Designing a nanobody against an aminoacyl-tRNA hydrolase

The target is a bacterial aminoacyl-tRNA hydrolase, or possibly one domain of it. Its binding site combines a helix, carrying both polar and hydrophobic side chains, with a neighbouring strand. The binder is a nanobody of 123 residues. All structures and outcomes here are computed rather than measured, so the real molecules may behave differently.

Target sequence: MYAYVLVRTDISLAQQIVQVGHACLEAGRWFVWPDTPCNLVVLSVANVSDLQAAIERIQLAEVRIALFYEPDHQLGLTAACTEPISGAFRRLFRRFPLWNTDGASSARGPPHPVFS

Starting nanobody: QVQLVESGGGLVQAGGSLRLSCAASESLSSIFSMGWFRQAPGPEREFVATIFIDTGDTYYRNSVKGRFTISRDNAKNTVYLQMNNMKPEDTAVYYCAALAIRRGRGSVLPRYWGQGTQVTVSS

Computed backbone of the complex, before any changes:
Amino acid sequence: MYAYVLVRTDISLAQQIVQVGHACLEAGRWFVWPDTPCNLVVLSVANVSDLQAAIERIQLAEVRIALFYEPDHQLGLTAACTEPISGAFRRLFRRFPLWNTDGASSARGPPHPVFS
Amino acid sequence: QVQLVESGGGLVQAGGSLRLSCAASESLSSIFSMGWFRQAPGPEREFVATIFIDTGDTYYRNSVKGRFTISRDNAKNTVYLQMNNMKPEDTAVYYCAALAIRRGRGSVLPRYWGQGTQVTVSS
């Protein structure tokens, strides 16, 4: 079983960590979790428009998703976390880069030479 | 708890136009997205168009791009579907649908449906 978190990367790194936490807490309130450990995958989206489009697409596929709206700092919709899923439903999430500190979507090119 | 009322359906000739309306019982600010699905004879409703209320961004089924336009009037709590250059395959019952949000820190998106309006395109 896998739960997928989508977090905006156009907010500070510290906020990204906090907002992932909030989205997971919301998913924990709304969904039934398996007795065995559920895998958690954190994915990146560039901005609020991409997050909204992802949420709509996930809902169209009949996967439930919990949203988090952050009122502090006028951040708004920052993250979302799915119910636990398995099997073919997981293919919906292959299009999103894994979250990392380097902005994962931009890290796909060959290594660059170091210049000074 | 969100009530949606469709209007504007009817009979139109191929190549013609219709405009559907969907009025929401509450402010659009409590809605994540609002849009249209359709059901031809058969079991499946298919996605047609959606508008994201916060951003105004729109999303369309490929077969209707360039022919259909979704828009909103926040003052009237209403979403419109302008359907141009209609084809016989557009014949269906059209349903307004909304993903509501609860105001606050977190929410789940319950989906609400209208009762549907018949659209028939004669060749």
């Amino acid at each position: 079983m896998y739960a997928y978190v989508l977090v905006r990367t156009d907010i500070s790194l510290a906020q990204q960590i906090v907002q992932v936490g909030h989205a997971c807490l919301e998913a924990g309130r709304w969904f039934v979790w398996p007795d065995t450990p559920c895998n958690l995958v954190v994915l990146s989206v560039a901005n609020v428009s991409d997050l909204q489009a992802a949420i709509e697409r996930i809902q169209l596929a009949e996967v439930r998703i919990a949203l988090f709206y952050e009122p502090d700092h006028q951040l708004g919709l920052t993250a979302a976390c799915t119910e636990p899923i398995s099997g073919a439903f997981r293919r919906l999430f292959r299009r999103f880069p894994l979250w990392n500190t380097d902005g994962a979507s931009s890290a796909r090119g060959p290594p660059h030479p170091v210049f000074s | 708890q969100v009530q949606l009322v469709e209007s504007g359906g009817g009979l139109v000739q191929a190549g013609g136009s219709l405009r559907l309306s969907c009025a929401a019982s509450e402010s659009l600010s409590s809605i994540f997205s609002m849009g249209w699905f359709r059901q031809a004879p058969g079991p499946e409703r298919e996605f047609v168009a959606t508008i994201f209320i916060d951003t105004g961004d729109t999303y369309y089924r490929n077969s209707v791009k360039g022919r259909f336009t979704i828009s909103r009037d926040n003052a009237k709590n209403t979403v419109y579907l302008q359907m141009n250059n209609m084809k016989p395959e557009d014949t269906a019952v059209y349903y307004c649908a909304a993903l509501a949000i609860r105001r606050g820190r977190g929410s789940v998106l319950p989906r609400y449906w209208g009762q549907g309006t018949q659209v028939t395109v004669s060749s």

Numbering runs sequentially along each chain, with no antibody scheme. At the start, the nanobody's CDR1 and CDR2 loops meet the target's helix around Gln52 and Glu56, framework phenylalanines rest on its Leu60, and CDR3 reaches from its Gln59 to Leu67 and Tyr69 on the strand. Every swap is made in the nanobody, on the best design so far, called the baseline.

The first design pairs S33N in CDR1 with V108E in CDR3. Ser33 hydrogen-bonds to the target's Glu56, while Val108 only grazes its Ile65. The pair ranks lower than the start and has no reliable pose. Asparagine may be too long for the serine's bond, or glutamate may suit its hydrophobic surroundings poorly.

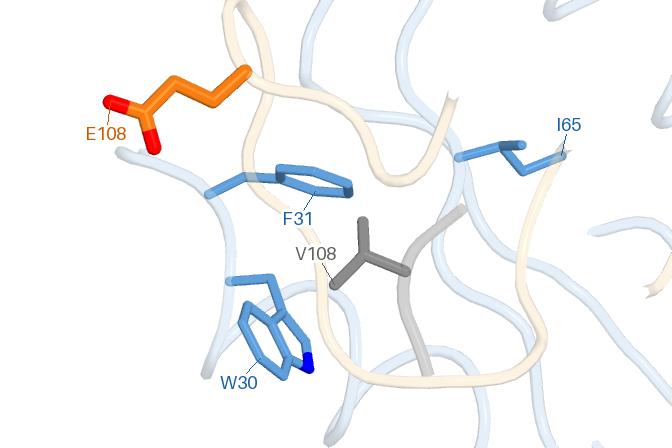
V108E laid onto the baseline pose near the target's Trp30, Phe31 and Ile65, with the old side chain gray, the new one orange and target residues blue. Dashes in these pictures mark polar contacts in a single prediction; the discussion ignores those that don't recur across predictions.

Next come T55W and L109R. Thr55, in CDR2, hydrogen-bonds to the target's Gln52. Leu109, in CDR3, packs against the target's Leu67 and makes a backbone hydrogen bond to its Gln59. The modelled interaction gets weaker, and the binding position becomes uncertain. Losing a hydroxyl and putting a charge against a leucine are both plausible costs.

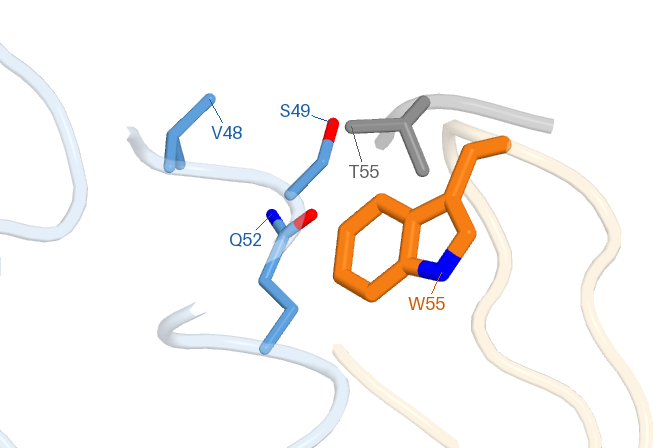
T55W beside the target's Val48, Ser49 and Gln52.

I53W and Y59N change two CDR2 residues, neither in steady contact with the target. This design ranks far higher and becomes the baseline. Trp53 still makes no lasting contact, and Asn59 just brushes the target's Ala53, which Phe52 stops packing against. The gains appear in CDR3: Ile101 packs on the target's Leu67, Ser107 on its Phe31, and Val108 forms a backbone hydrogen bond with its Ile65. The swaps may shift how the nanobody sits, but their own contacts do not explain the gain.

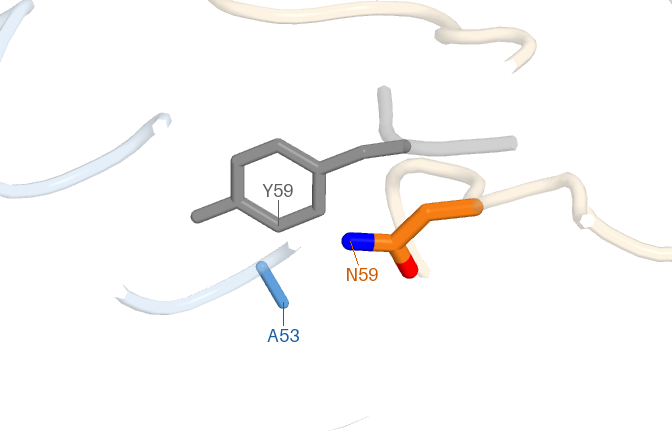
Y59N near the target's Ala53.

R111S shortens a CDR3 arginine that forms a salt bridge with the target's Glu56 and both bonds to and packs against its Gln59. The result is a much poorer predicted binder with no settled pose. In this version of the loop, serine apparently cannot make up for those contacts.

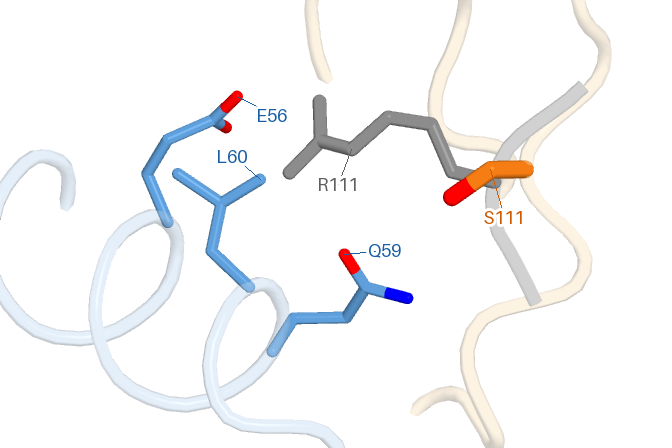
R111S laid onto the baseline pose by the target's Glu56, Gln59 and Leu60.

S33G removes the CDR1 hydroxyl that bonds to the target's Glu56. The design ranks far lower and cannot be placed with confidence. The hydrogen bond probably matters, although glycine may also loosen the loop.

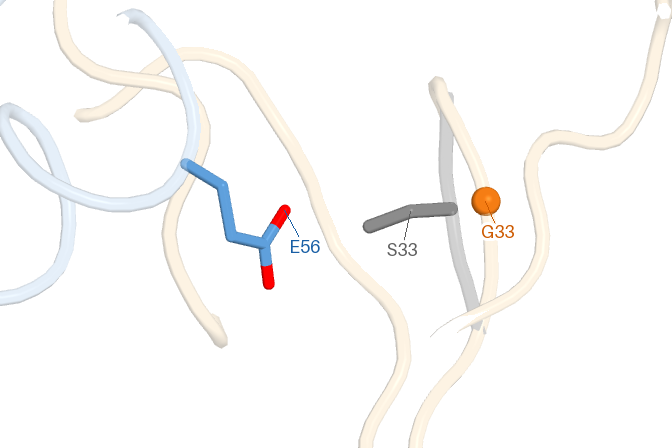
S33G laid onto the baseline pose next to the target's Glu56.

L109F replaces a leucine that, in this baseline, only lightly touches the target's Gln59. The modelled interaction gets much weaker, and no clear pose emerges. So slight a contact does not explain the loss, though a rigid ring may not fit between the target's helix and strand.

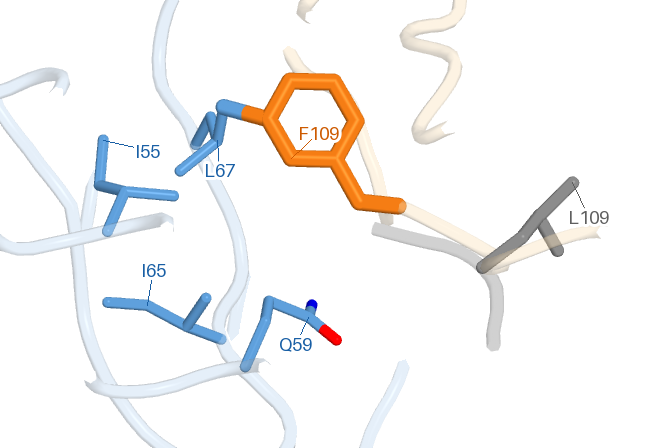
L109F among the target's Ile55, Gln59, Ile65 and Leu67.

Another design combines P110A with R111S. Pro110 just skims the target's Gln59, while Arg111 engages both Gln59 and Glu56. The combination is a better predicted binder, and both swaps join the baseline. Ala110 has no steady contact, and Ser111 keeps a hydrogen bond to Gln59 without the salt bridge. Thr50 now bonds to the target's Glu56, Phe52 regains its Ala53, and Leu99 packs on its Leu60. Meanwhile Ile101, Arg102 and Ser107 lose their packing on the target's Leu67, Trp30 and Phe31, respectively.

Since R111S alone does so badly, its effect depends on its neighbour. Removing the proline may let the loop settle into a shape that no longer needs arginine, though P110A is not tested alone.

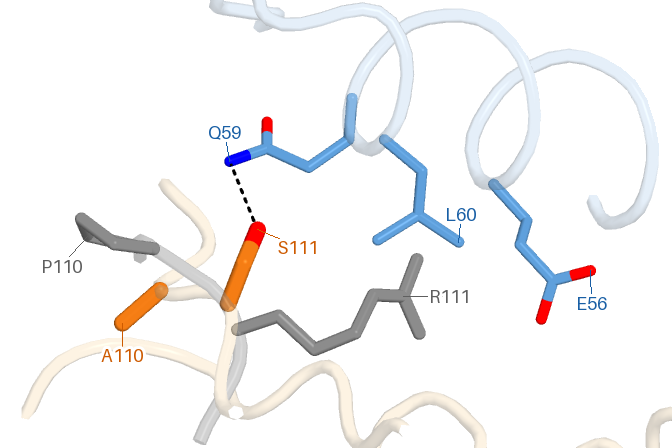
P110A and R111S by the target's Glu56, Gln59 and Leu60.

L99K puts a lysine where a CDR3 leucine packs against the target's Glu56, Gln59 and Leu60. It ranks far below the baseline, without a dependable pose. The nearby glutamate might seem a good partner for lysine, but close hydrophobic packing appears to matter more here.

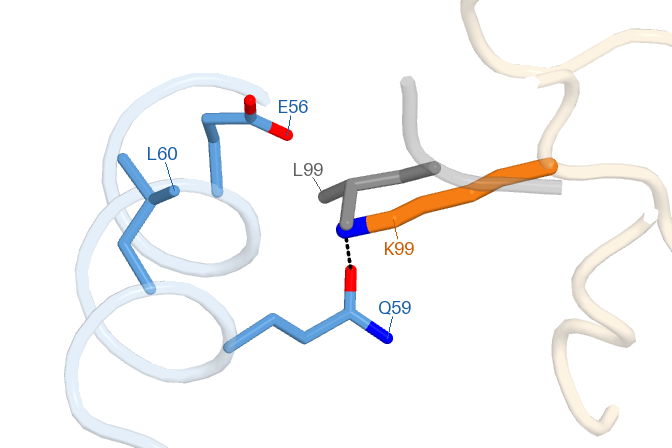
L99K with the target's Glu56, Gln59 and Leu60.

S33R and L109E introduce two charges. Ser33 bonds to the target's Glu56, and Leu109 now packs on its Gln59 and Leu67 while making a backbone bond to Gln59. Predicted binding is much weaker and the placement unclear. Arginine may be too large for the serine's space, and glutamate would be costly to bury, but the two effects cannot be separated.

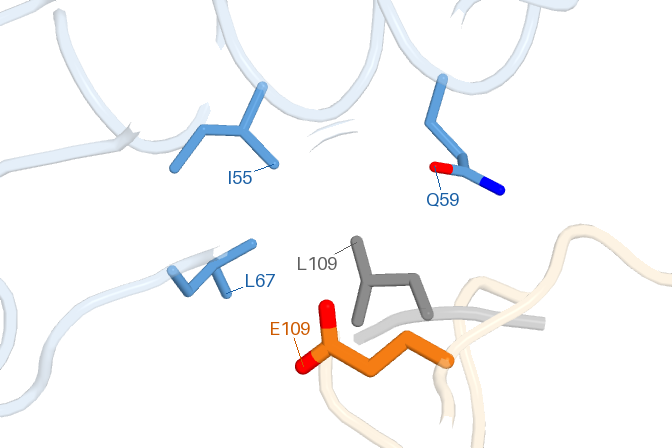
L109E laid onto the baseline pose near the target's Ile55, Gln59 and Leu67.

L99Y offers an aromatic ring in place of the leucine lying on the target's Glu56, Gln59 and Leu60. This is a far poorer predicted binder, with no trustworthy pose. Taken with the lysine result, it suggests that the spot needs a compact, nonpolar side chain.

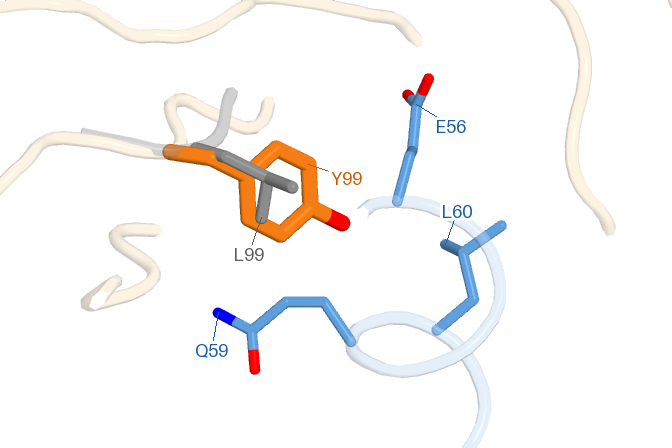
L99Y against the target's Glu56, Gln59 and Leu60.

L109F returns on the newer baseline, where the leucine packs against the target's Gln59 and Leu67. The design ranks much lower and lacks a defined pose. Phenylalanine preserves the hydrophobic character, so size or shape is the likely problem on both baselines.

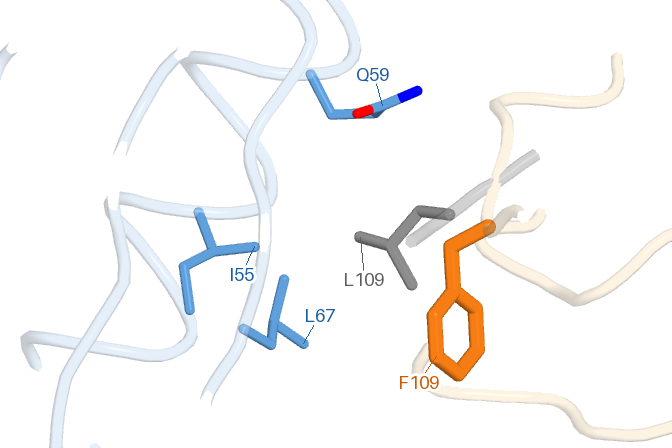
L109F laid onto the baseline pose by the target's Ile55, Gln59 and Leu67.

T55K exchanges the threonine that bonds to the target's Gln52 for a lysine. The modelled interaction weakens sharply, leaving the pose in doubt. Lysine can donate hydrogen bonds too, but its long chain probably overshoots a partner that threonine meets at close range.

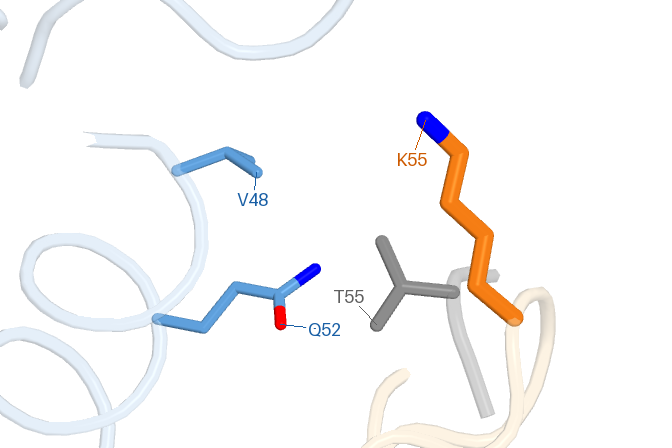
T55K laid onto the baseline pose near the target's Val48 and Gln52.

F32R and L99F alter two packing residues. Phe32, in CDR1, covers the target's Gln52, Ile55, Leu67 and Leu77, and Leu99 sits on its Glu56, Gln59 and Leu60. Together they rank far lower, with no convincing pose. Arginine would bring charge into a largely hydrophobic patch, while phenylalanine may crowd position 99, as tyrosine seems to.

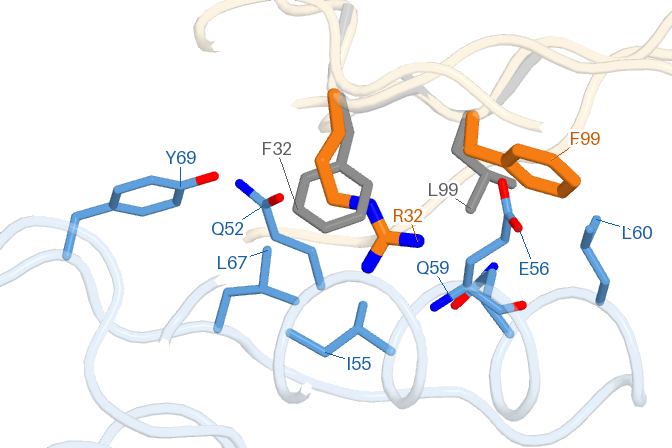
F32R and L99F laid onto the baseline pose among the target's Gln52, Ile55, Glu56, Gln59, Leu60 and Leu67.

D57N comes with S107L. Asp57, in CDR2, hydrogen-bonds to the target's Ser49. Ser107, in CDR3, bonds to its Glu26 and Trp30, packs on Glu26 and pairs backbones with Leu67. The design is a poorer predicted binder. Asn57 switches to the target's Gln52. Leu107 keeps the backbone pairing and packs on the target's Tyr69, and Val108 picks up its Ala66, but the bonds to Glu26 and Trp30 vanish. The added packing seems not to repay the lost polar contacts.

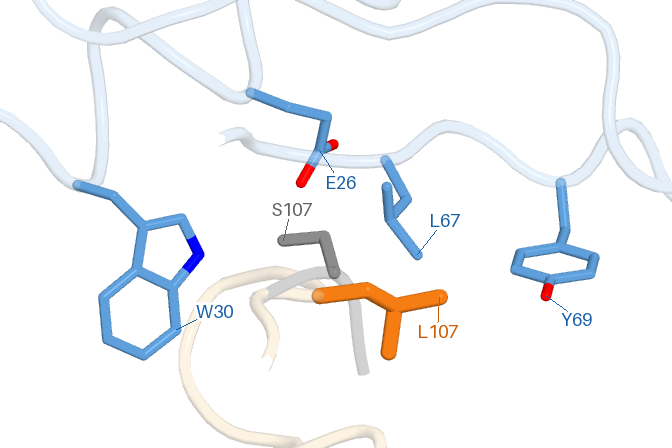
S107L with the target's Glu26, Trp30, Leu67 and Tyr69.

G106Y and L109W put two large rings into CDR3. Gly106 makes only glancing contact with the target's Tyr69, while Leu109 lies against its Gln59 and Leu67. The design ranks far lower, and its position is unresolved. Tryptophan may be too bulky at 109, and the loop may also need glycine's flexibility.

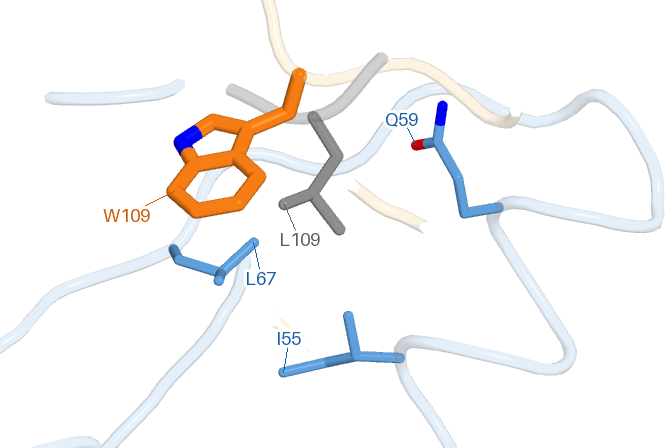
L109W laid onto the baseline pose beside the target's Ile55, Gln59 and Leu67.

F32L trims the side chain that spans the target's Gln52, Ile55, Leu67 and Leu77. The modelled interaction becomes much weaker, with no firm pose. Being hydrophobic is apparently not enough, and the broad ring is probably needed to cover this patch.

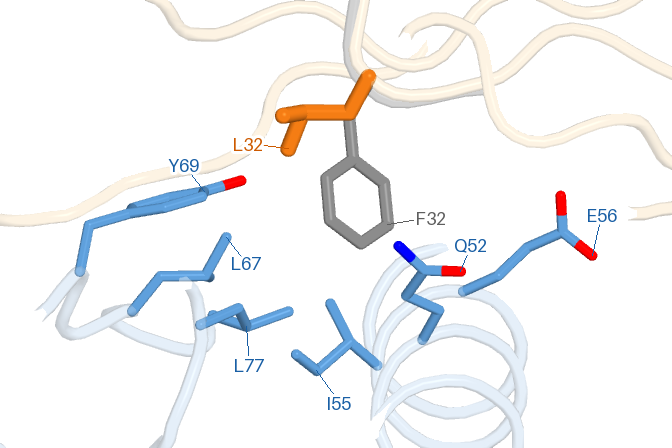
F32L laid onto the baseline pose near the target's Gln52, Ile55, Leu67 and Leu77.

R102E reverses the charge of a CDR3 residue that has no steady target contact in this baseline. It ranks higher and is carried forward. Glu102 forms a salt bridge with the target's Arg64, so the likely gain is attraction where two arginines could have repelled each other. Elsewhere, Thr55 packs on the target's Val48, Asp57 adds a bond to its Gln52, and Arg105 bonds to the backbone of its Trp30.

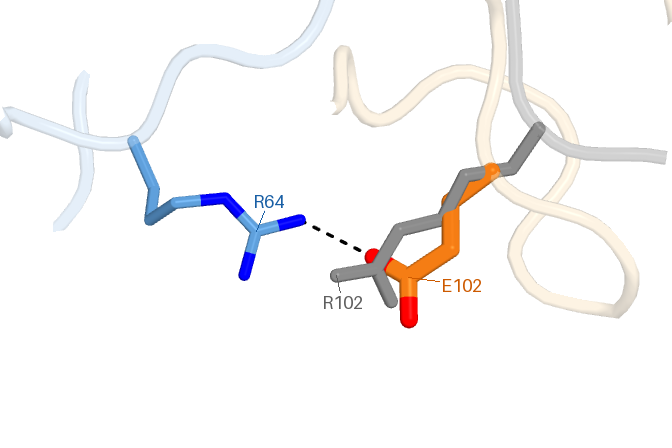
R102E beside the target's Arg64.

T55D and S107A each remove a hydroxyl. Thr55 packs on the target's Val48 and Gln52 and bonds to the latter, while Ser107 bonds to its Glu26 and Trp30. The result is a much poorer predicted binder. Asp55 keeps the Gln52 bond but loses the packing. Ala107 keeps its backbone pairing with the target's Leu67 and packs on Tyr69, and Val108 gains Ala66, much as with S107L. The bonds to Glu26 and Trp30 go, as do those from Asp57 to the target's Gln52, Arg105 to its Trp30 and Leu109 to its Ile65. Either swap could be responsible.

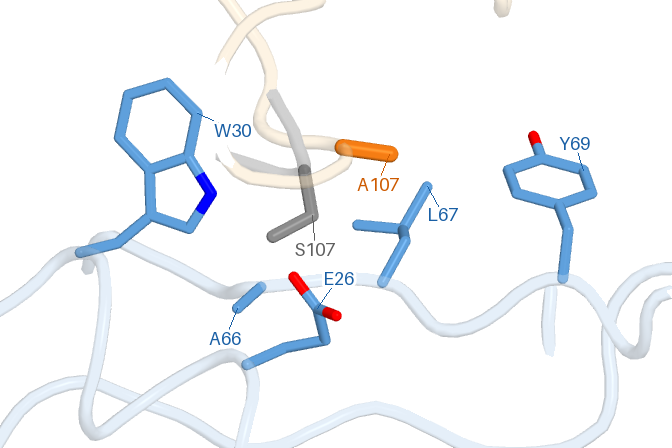
S107A among the target's Glu26, Trp30, Ala66, Leu67 and Tyr69.

The best design overall carries I53W, Y59N, R102E, P110A and R111S. It ranks far higher than the start, and its interface is predicted with confidence.

Final nanobody: QVQLVESGGGLVQAGGSLRLSCAASESLSSIFSMGWFRQAPGPEREFVATIFWDTGDTNYRNSVKGRFTISRDNAKNTVYLQMNNMKPEDTAVYYCAALAIERGRGSVLASYWGQGTQVTVSS

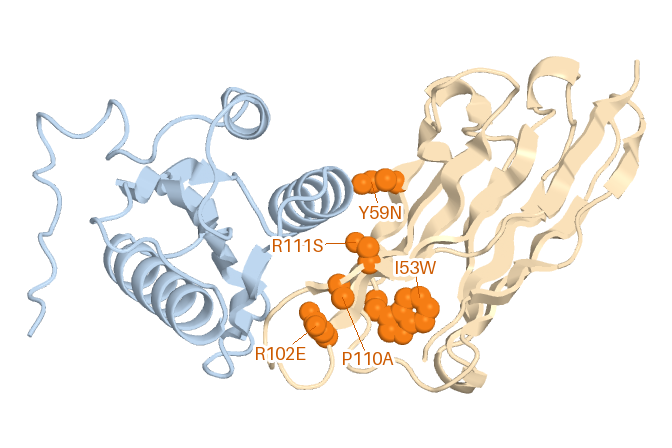
The final complex, with the target pale blue, the nanobody pale orange and the side chains that differ from the start as orange spheres.

Against this target, the predictions favor closely fitted hydrophobic side chains: phenylalanine at nanobody position 32 over the target's Ile55, Leu67 and Leu77, leucine at 99 against its Leu60, and leucine at 109 between its Gln59 and the strand. Around these they favor small hydroxyl residues, with Ser33 and Thr50 bonding to the target's Glu56, Thr55 to its Gln52, and probably Ser107 to its Glu26 and Trp30. An acidic residue at 102 suits the target's Arg64. Trp53 and Asn59 help as a pair, for reasons that remain unclear.

The predictions argue against rings or charges at 99 and 109, a smaller side chain at 32, glycine at 33 and lysine at 55. They also advise against giving up Arg111 on its own, since serine there is favored only with alanine at 110.